A minibinder against a YdhG-like domain-containing protein from Cellulomonas

The surface covered by the binder on this Cellulomonas YdhG-like domain-containing protein consisted of β-strands and their adjoining loops, with aromatic side chains lying among charged ones. All structures and binding outcomes described here were predicted by computer, and none was measured.

Target sequence: MSIDEYVAALPADQAAVATALRSRIDAGLPDAEGRMWHGHPVWLRGDDPVAGFKAFPRWVTLLLWHGSEVTEATDALTASADGTRWSLKITAPDEVDESALDGWLTQLAR

Starting binder, 66 residues: MLTDKEAQAEVNKLAAKYWKRVKAGEITYEEGLALLIAEARAKGYDSIIVEEIKFIFFLTKRESQR

Folding the sequences together gives this model.
Amino acid sequence: MSIDEYVAALPADQAAVATALRSRIDAGLPDAEGRMWHGHPVWLRGDDPVAGFKAFPRWVTLLLWHGSEVTEATDALTASADGTRWSLKITAPDEVDESALDGWLTQLAR
Amino acid sequence: MLTDKEAQAEVNKLAAKYWKRVKAGEITYEEGLALLIAEARAKGYDSIIVEEIKFIFFLTKRESQR
């Protein structure tokens, strides 16, 4: 299954969120390859996951894997228990803060 | 009342609790997942949040194997 097929199968609100996230991640991580990875879209540099998302029935979870440097993420993003992953639940397309997302992607691209 | 961010942090802690036991070899991944789901249900999380918790547990395993 491709990312295109994954997004096409989503309900309209989740598909719109996924489309917006996909557009920004493609632009913000030009050196990363987006592919289906363990059942959801992930952008990887080599074998290193950098960004991705997972659709649930009522939201889409944005996933950002950082080495150490996404400092502005702490106000909007929730860290995993070991601090290696940040997440954000997005329930509707108008909740996608593209400016904030672009900023996070810029830090991850370094 | 917990914010969405605080609620997510609680879910993350719950998954991490059982992952530590799996990583220590005290229980298998499958045993840890079953215990995690049982506690999540006992705490009153709905089925969609339980699916999210299962996904978080899976991500934690995947990240540890990179």
């Amino acid at each position: 299954m491709s990312i295109d097929e994954y997004v096409a199968a989503l309900p309209a609100d989740q598909a719109a969120v996924a489309t917006a996230l996909r557009s920004r991640i493609d632009a913000g991580l030009p050196d990363a390859e987006g592919r289906m990875w363990h059942g959801h879209p992930v952008w990887l540099r080599g074998d290193d996951p950098v960004a991705g998302f997972k659709a649930f029935p009522r939201w889409v979870t944005l996933l950002l894997w950082h080495g150490s440097e996404v400092t502005e993420a702490t106000d909007a993003l929730t860290a995993s228990a070991d601090g290696t992953r940040w997440s954000l639940k997005i329930t509707a397309p108008d909740e996608v803060d593209e400016s904030a997302l672009d900023g996070w992607l810029t830090q991850l691209a370094r | 009342m917990l914010t969405d961010k605080e609620a997510q942090a609680e879910v993350n802690k719950l998954a991490a609790k059982y992952w530590k036991r799996v990583k220590a070899g005290e229980i298998t991944y499958e045993e840890g997942l079953a215990l995690l789901i049982a506690e999540a249900r006992a705490k009153g999380y709905d089925s969609i949040i339980v699916e999210e918790i299962k996904f978080i547990f899976f991500l934690t395993k995947r990240e540890s194997q990179r």

The target's strands presented W37, H40, F56, W59, L63 and W65 alongside the basic K54, R85 and K89. The binder laid helix 3 across this face, while helix 1 met the target loop around L77 to A81. Each variant was made from the best design so far, called the reference, and every mutation was in the binder.

Variant 1. E63L replaced a helix 3 glutamate that lay against target W65 and R85, hydrogen-bonding to the first and forming a salt bridge with the second, near the like-charged target D82. The mutation seemed to hurt predicted binding and was dropped. No reliable pose emerged, but the lost polar bonds probably outweighed any relief of repulsion.

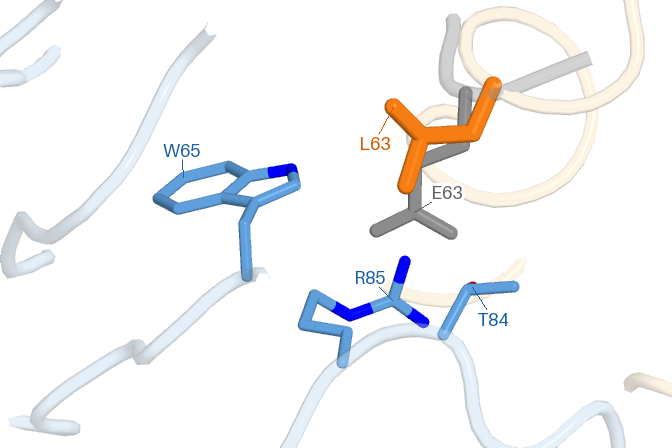
E63L beside target W65, T84 and R85, with the old side chain gray, the new one orange and target residues blue. Each close-up shows one of several predicted models, with close polar atoms joined by dashes; a bond that most other predictions lack is treated as absent in the text.

Variant 2. A9P changed a helix 1 alanine that grazed target T78, and D46M a loop aspartate paired with target R58. Together they gave a looser predicted binder than the reference and were discarded. The modelled placement was uncertain. Proline may have distorted the helix, or the salt bridge may have been missed.

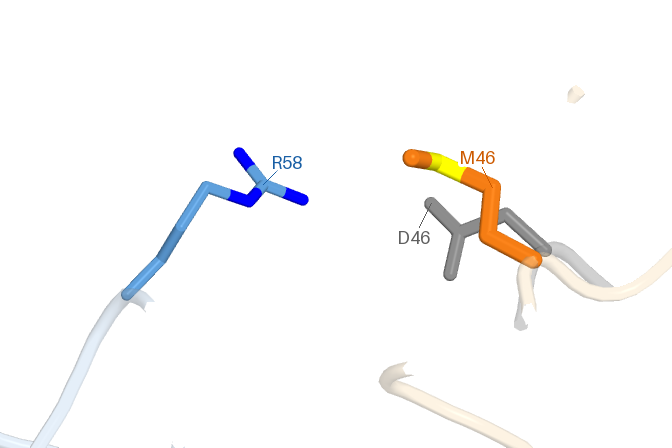
D46M with target R58.

Variant 3. E52V altered a helix 3 glutamate that rested on target F56 and W59 and formed a salt bridge with target K89. Against the reference, it was predicted to lose heavily on binding. The complex could not be modelled with confidence. Short, uncharged valine presumably could not both cover the rings and engage the lysine.

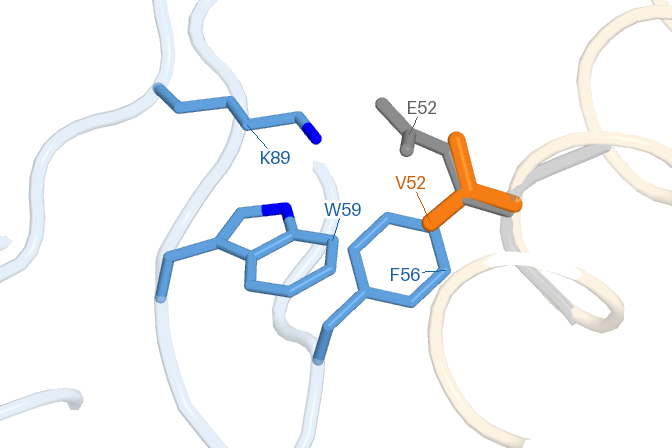
E52V laid onto the reference pose, with target F56, W59 and K89.

Variant 4. I48V trimmed a loop residue lying against target P57, R58 and W59, while E52Q neutralized the partner of target K89. Put simply, the pair was expected to make the binder stick far less tightly. No dependable pose was found. Glutamine keeps the length of glutamate, so lost charge was a plausible cause, although I48V could have contributed.

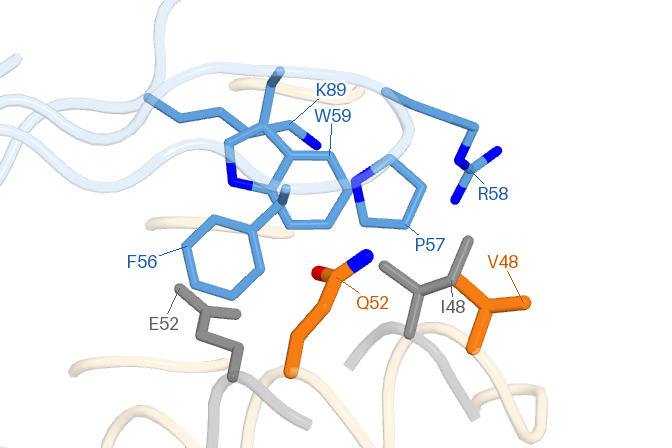
E52Q and I48V with target F56, P57, R58, W59 and K89.

Variant 5. N12E replaced a helix 1 asparagine that hydrogen-bonded to the backbone of target A79. Predicted affinity improved, and this variant became the reference. The glutamate lay against target S80 and formed a salt bridge with target R85. A charged partner for that arginine was apparently worth more than the neutral backbone bond.

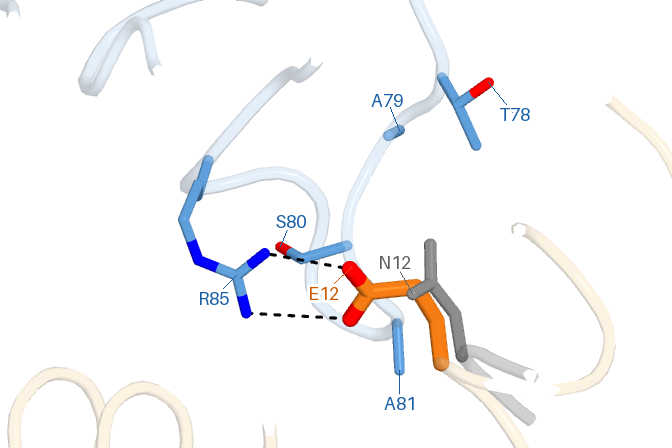
N12E with target T78, A79, S80, A81 and R85.

Variant 6. E52D shortened the acid that reached target K89, and L59A cut back a helix 3 leucine resting on target R85. In the prediction, the pair seemed to hurt binding badly and was rejected. The binding geometry was unresolved. Aspartate may have fallen short of the lysine, and alanine may have left a gap, but the effects could not be separated.

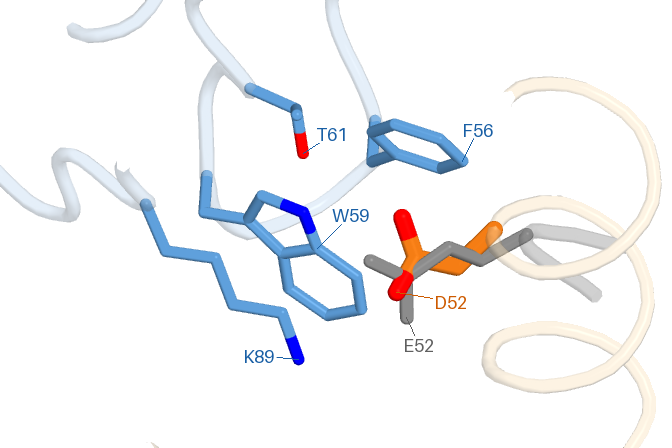
E52D with target F56, W59, T61 and K89.

Variant 7. R66M changed the binder's last residue, which formed a salt bridge with target D48. The modelled binder was neither appreciably tighter nor looser, so the reference stood. Methionine settled against target P49. Either this contact offset the lost ion pair, or neither mattered much at the end of the chain.

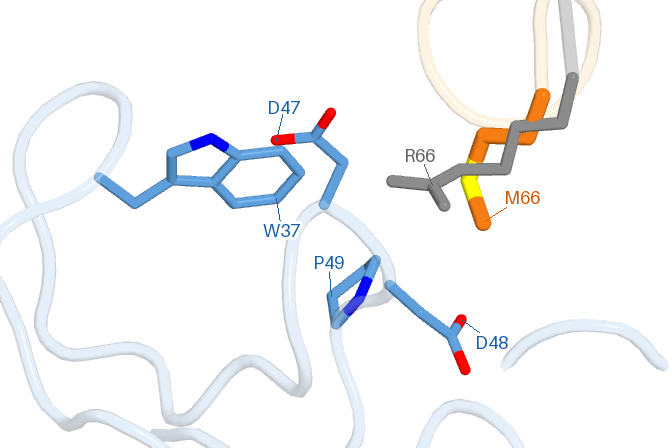
R66M with target W37, D47, D48 and P49.

Variant 8. E52S put a small polar residue in place of the glutamate spanning target F56, W59 and K89. It lost to the reference by a wide margin in computed binding. Its contacts could not be assigned reliably, but the result suggested that polarity alone could not replace a long, charged side chain.

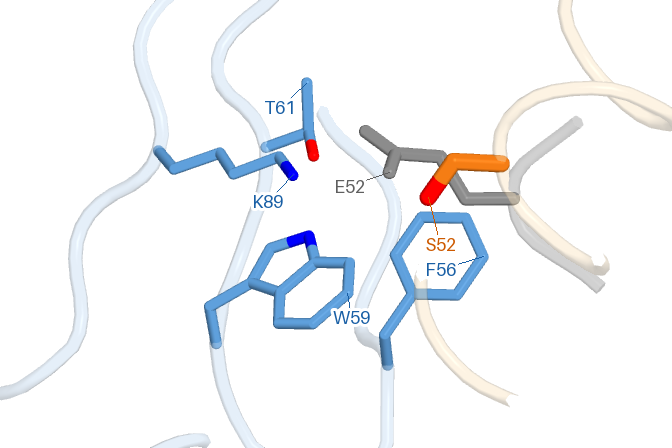
E52S superimposed on the reference pose, with target F56, W59, T61 and K89.

Variant 9. E12K reversed the charge of the residue touching target S80 and paired with target R85. The binder was predicted to hold on much less tightly, and E12 was retained. No convincing pose resulted. Lysine probably turned attraction to the arginine into repulsion, consistent with glutamate outperforming neutral asparagine here.

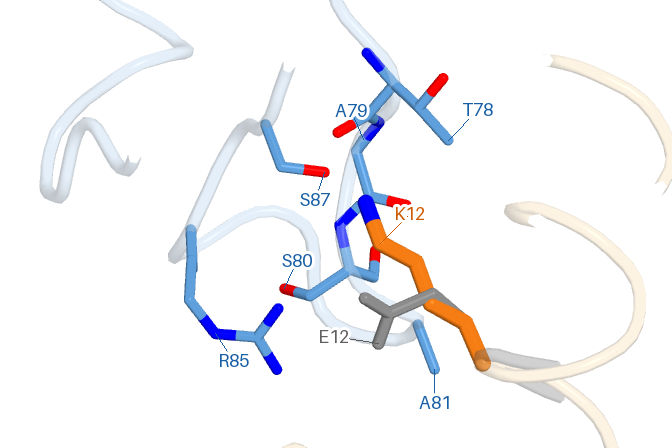
E12K laid onto the reference pose, with target T78 to A81, R85 and S87.

Variant 10. I48T introduced a hydroxyl where isoleucine met target P57, R58 and W59. Computed affinity was essentially unchanged, and the mutation was not kept. Threonine preserved those contacts and added a hydrogen bond to target R58, which perhaps just compensated for its smaller nonpolar surface.

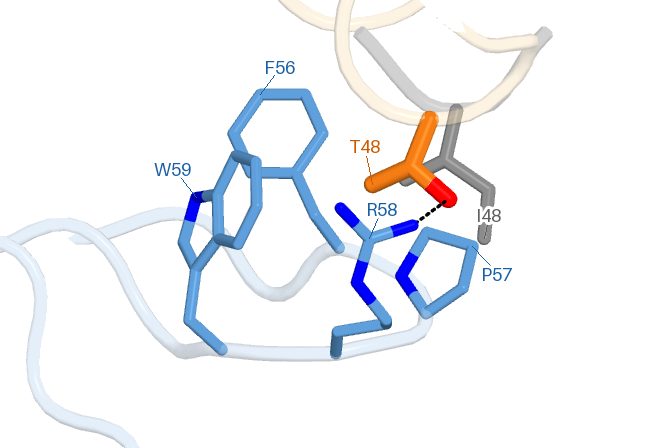
I48T with target F56, P57, R58 and W59.

Variant 11. E52R exchanged the acid lying across target F56 and W59, and paired with target K89, for a long basic residue. It seemed to damage predicted binding severely and was set aside. The binder could not be placed with confidence. Length was evidently not enough, and the positive charge probably repelled the lysine.

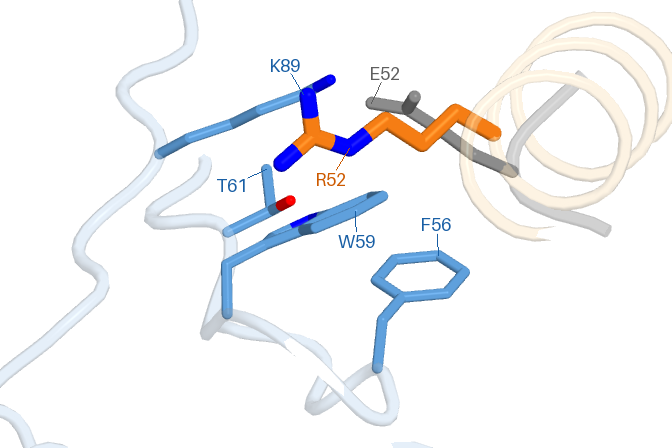
E52R overlaid on the reference pose, with target F56, W59, T61 and K89.

Variant 12. A16V enlarged a helix 1 residue in marginal contact with target A81, and F58L removed a helix 3 ring resting on target H38. The result was a far looser binder in the prediction, and neither mutation was kept. No trustworthy pose was available. Lost aromatic packing could have been responsible, as could valine's bulk or its poorer fit to a helix.

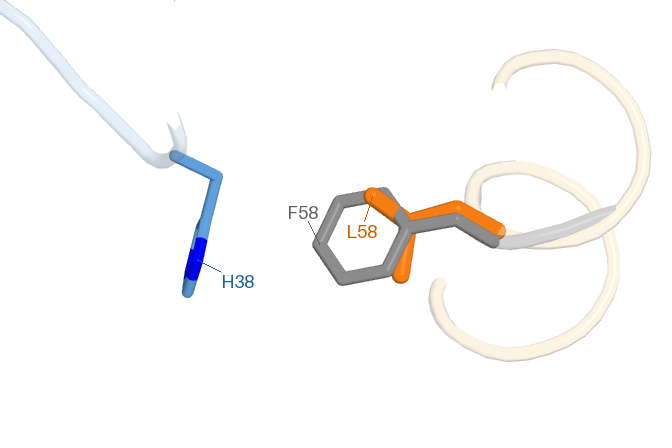
F58L laid onto the reference pose, with target H38.

Variant 13. I56T changed a helix 3 isoleucine that only brushed target R85. Against the reference, it was expected to lose on binding. Threonine made the same faint contact, while binder Q8 lost its hydrogen bond to target K89. The local contact did not explain the result, though isoleucine may have helped to hold the binder's helices in position.

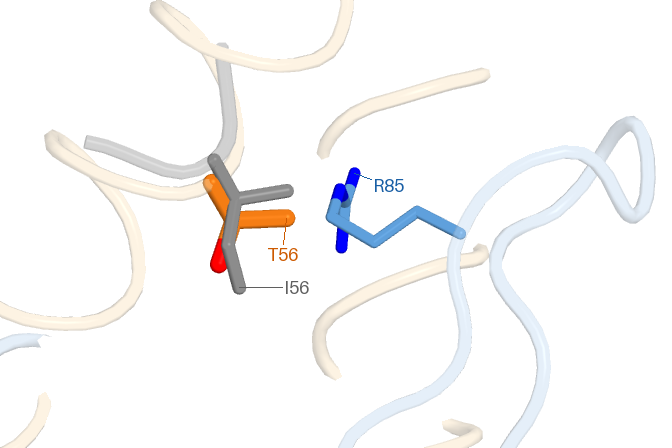
I56T with target R85.

Variant 14. R62W replaced a helix 3 arginine that leaned on target W37. Put simply, the binder was predicted to stick far more tightly, and this variant, carrying N12E and R62W, became the reference. Tryptophan contacted both W37 and P49 of the target, and binder L59 now also reached target W37. The broad, rigid indole probably suited this aromatic and proline surface better than a flexible, charged chain.

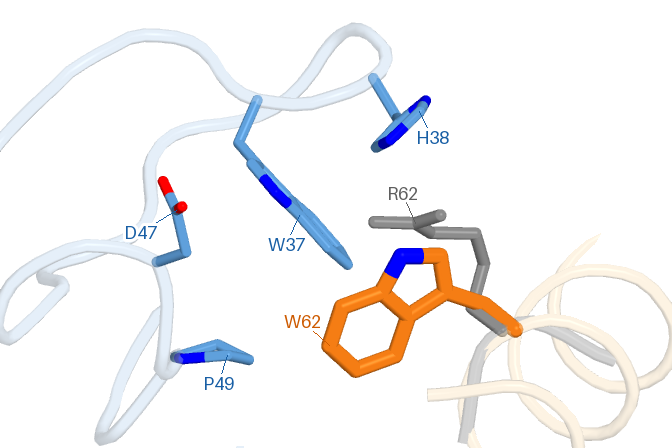
R62W with target W37, H38, D47 and P49.

Variant 15. I56Q placed an amide where isoleucine skimmed target R85. Predicted affinity was sharply reduced, so I56 stayed. Glutamine hydrogen-bonded to that arginine, and binder E12 and E51 gained contacts with target A81 and F56, respectively. However, binder K5 lost its hydrogen bonds to the backbone of target T74 and L77, and binder Q8 its bond to target K89. As with threonine, a polar residue here may have unsettled helix 1 at a cost the new contacts did not repay.

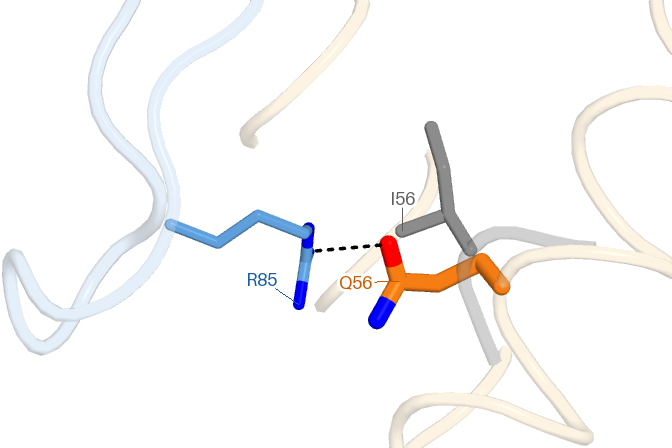
I56Q with target R85.

Variant 16. E52T removed the acid touching target F56, W59 and K89, and F58L the ring against target H38. The combination seemed very harmful to computed binding and was discarded. No pose could be established. Both positions had featured in earlier large losses. Losing the glutamate may have sufficed, whereas F58L had not been tested alone.

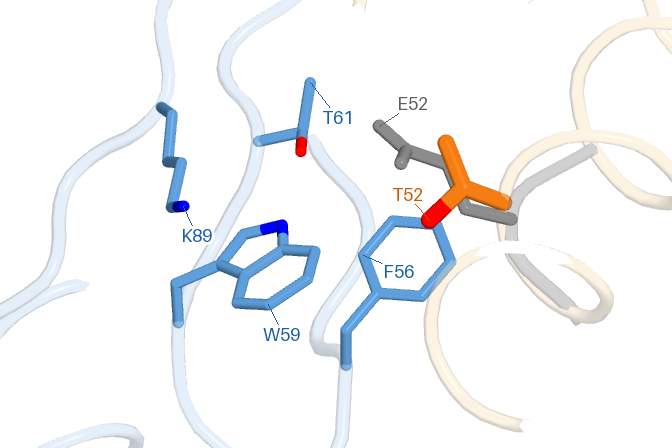
E52T with target F56, W59, T61 and K89.

Variant 17. I49T changed a loop residue resting on target W59, and F55H a helix 3 ring set among target H40, K54, F56 and L63. The pair made a tighter predicted binder, and both mutations entered the reference. Histidine kept the ring's contacts and added a hydrogen bond to target H40, while threonine scarcely reached target W59. Elsewhere, binder D4 paired with target K89, binder Q8 switched from that lysine to target S87, and binder E51 met target F56. The links from binder K5 to target T74 and from binder D46 to target R58 were lost. A ring able to hydrogen-bond plausibly suited this partly polar site, but neither mutation could be credited alone.

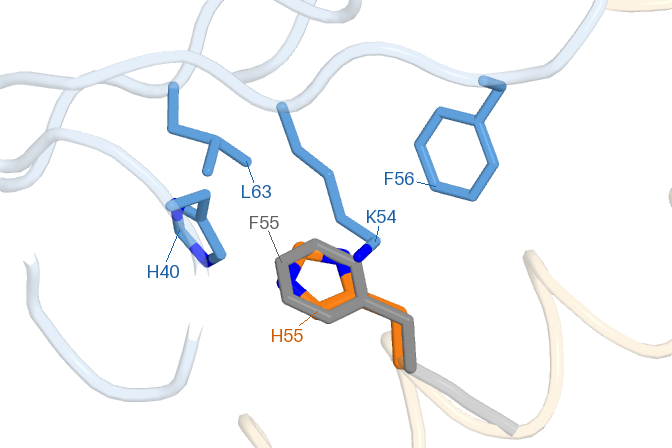
F55H with target H40, K54, F56 and L63.

Variant 18. E63R reversed the charge of the glutamate bonded to target W65 and R85 and close to target D82. It lost to the reference on predicted binding. Arginine lay against target T84 and kept none of the former contacts. As with leucine, giving up those bonds probably cost more than was gained by removing an acid near the aspartate.

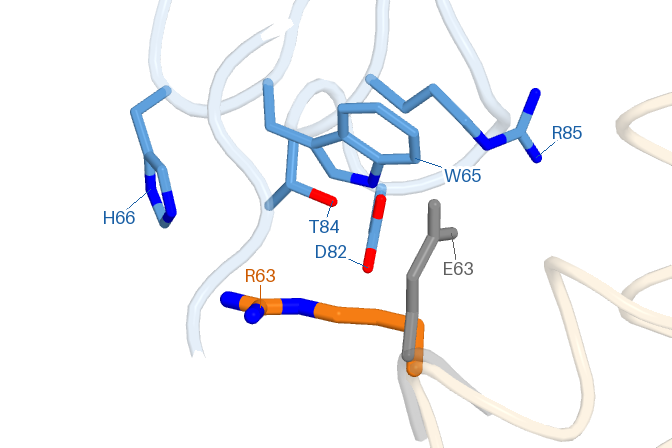
E63R with target W65, H66, D82, T84 and R85.

The best design was variant 17, which carried N12E, I49T, F55H and R62W. It was predicted to bind far better than the starting design, with a confidently modelled interface.

Final binder: MLTDKEAQAEVEKLAAKYWKRVKAGEITYEEGLALLIAEARAKGYDSITVEEIKHIFFLTKWESQR

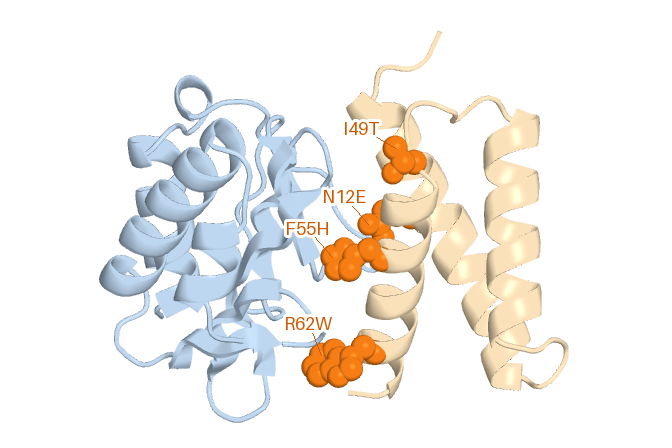
The whole final complex, with the target pale blue, the binder pale orange and the side chains that differ from the start as orange spheres.

Overall, the predictions favored acids facing the target's basic residues and rings on its aromatic patches. Binder position 52 called for glutamate, apparently to cross target F56 and W59 and pair with target K89. Glutamates at binder positions 12 and 63 shared target R85, with the latter also bonding to target W65. The largest gain came from tryptophan at binder position 62, against target W37 and P49. Histidine at binder position 55 was favored in combination with threonine at 49, and the case for keeping binder F58 and L59 likewise rested on paired mutations.

The binder tolerated threonine at position 48 and methionine at 66. The predictions argued against positive charge at binder positions 12, 52 and 63, against uncharged replacements at 52 and 63, and against polar substitutes for binder I56, even though that residue hardly touched the target.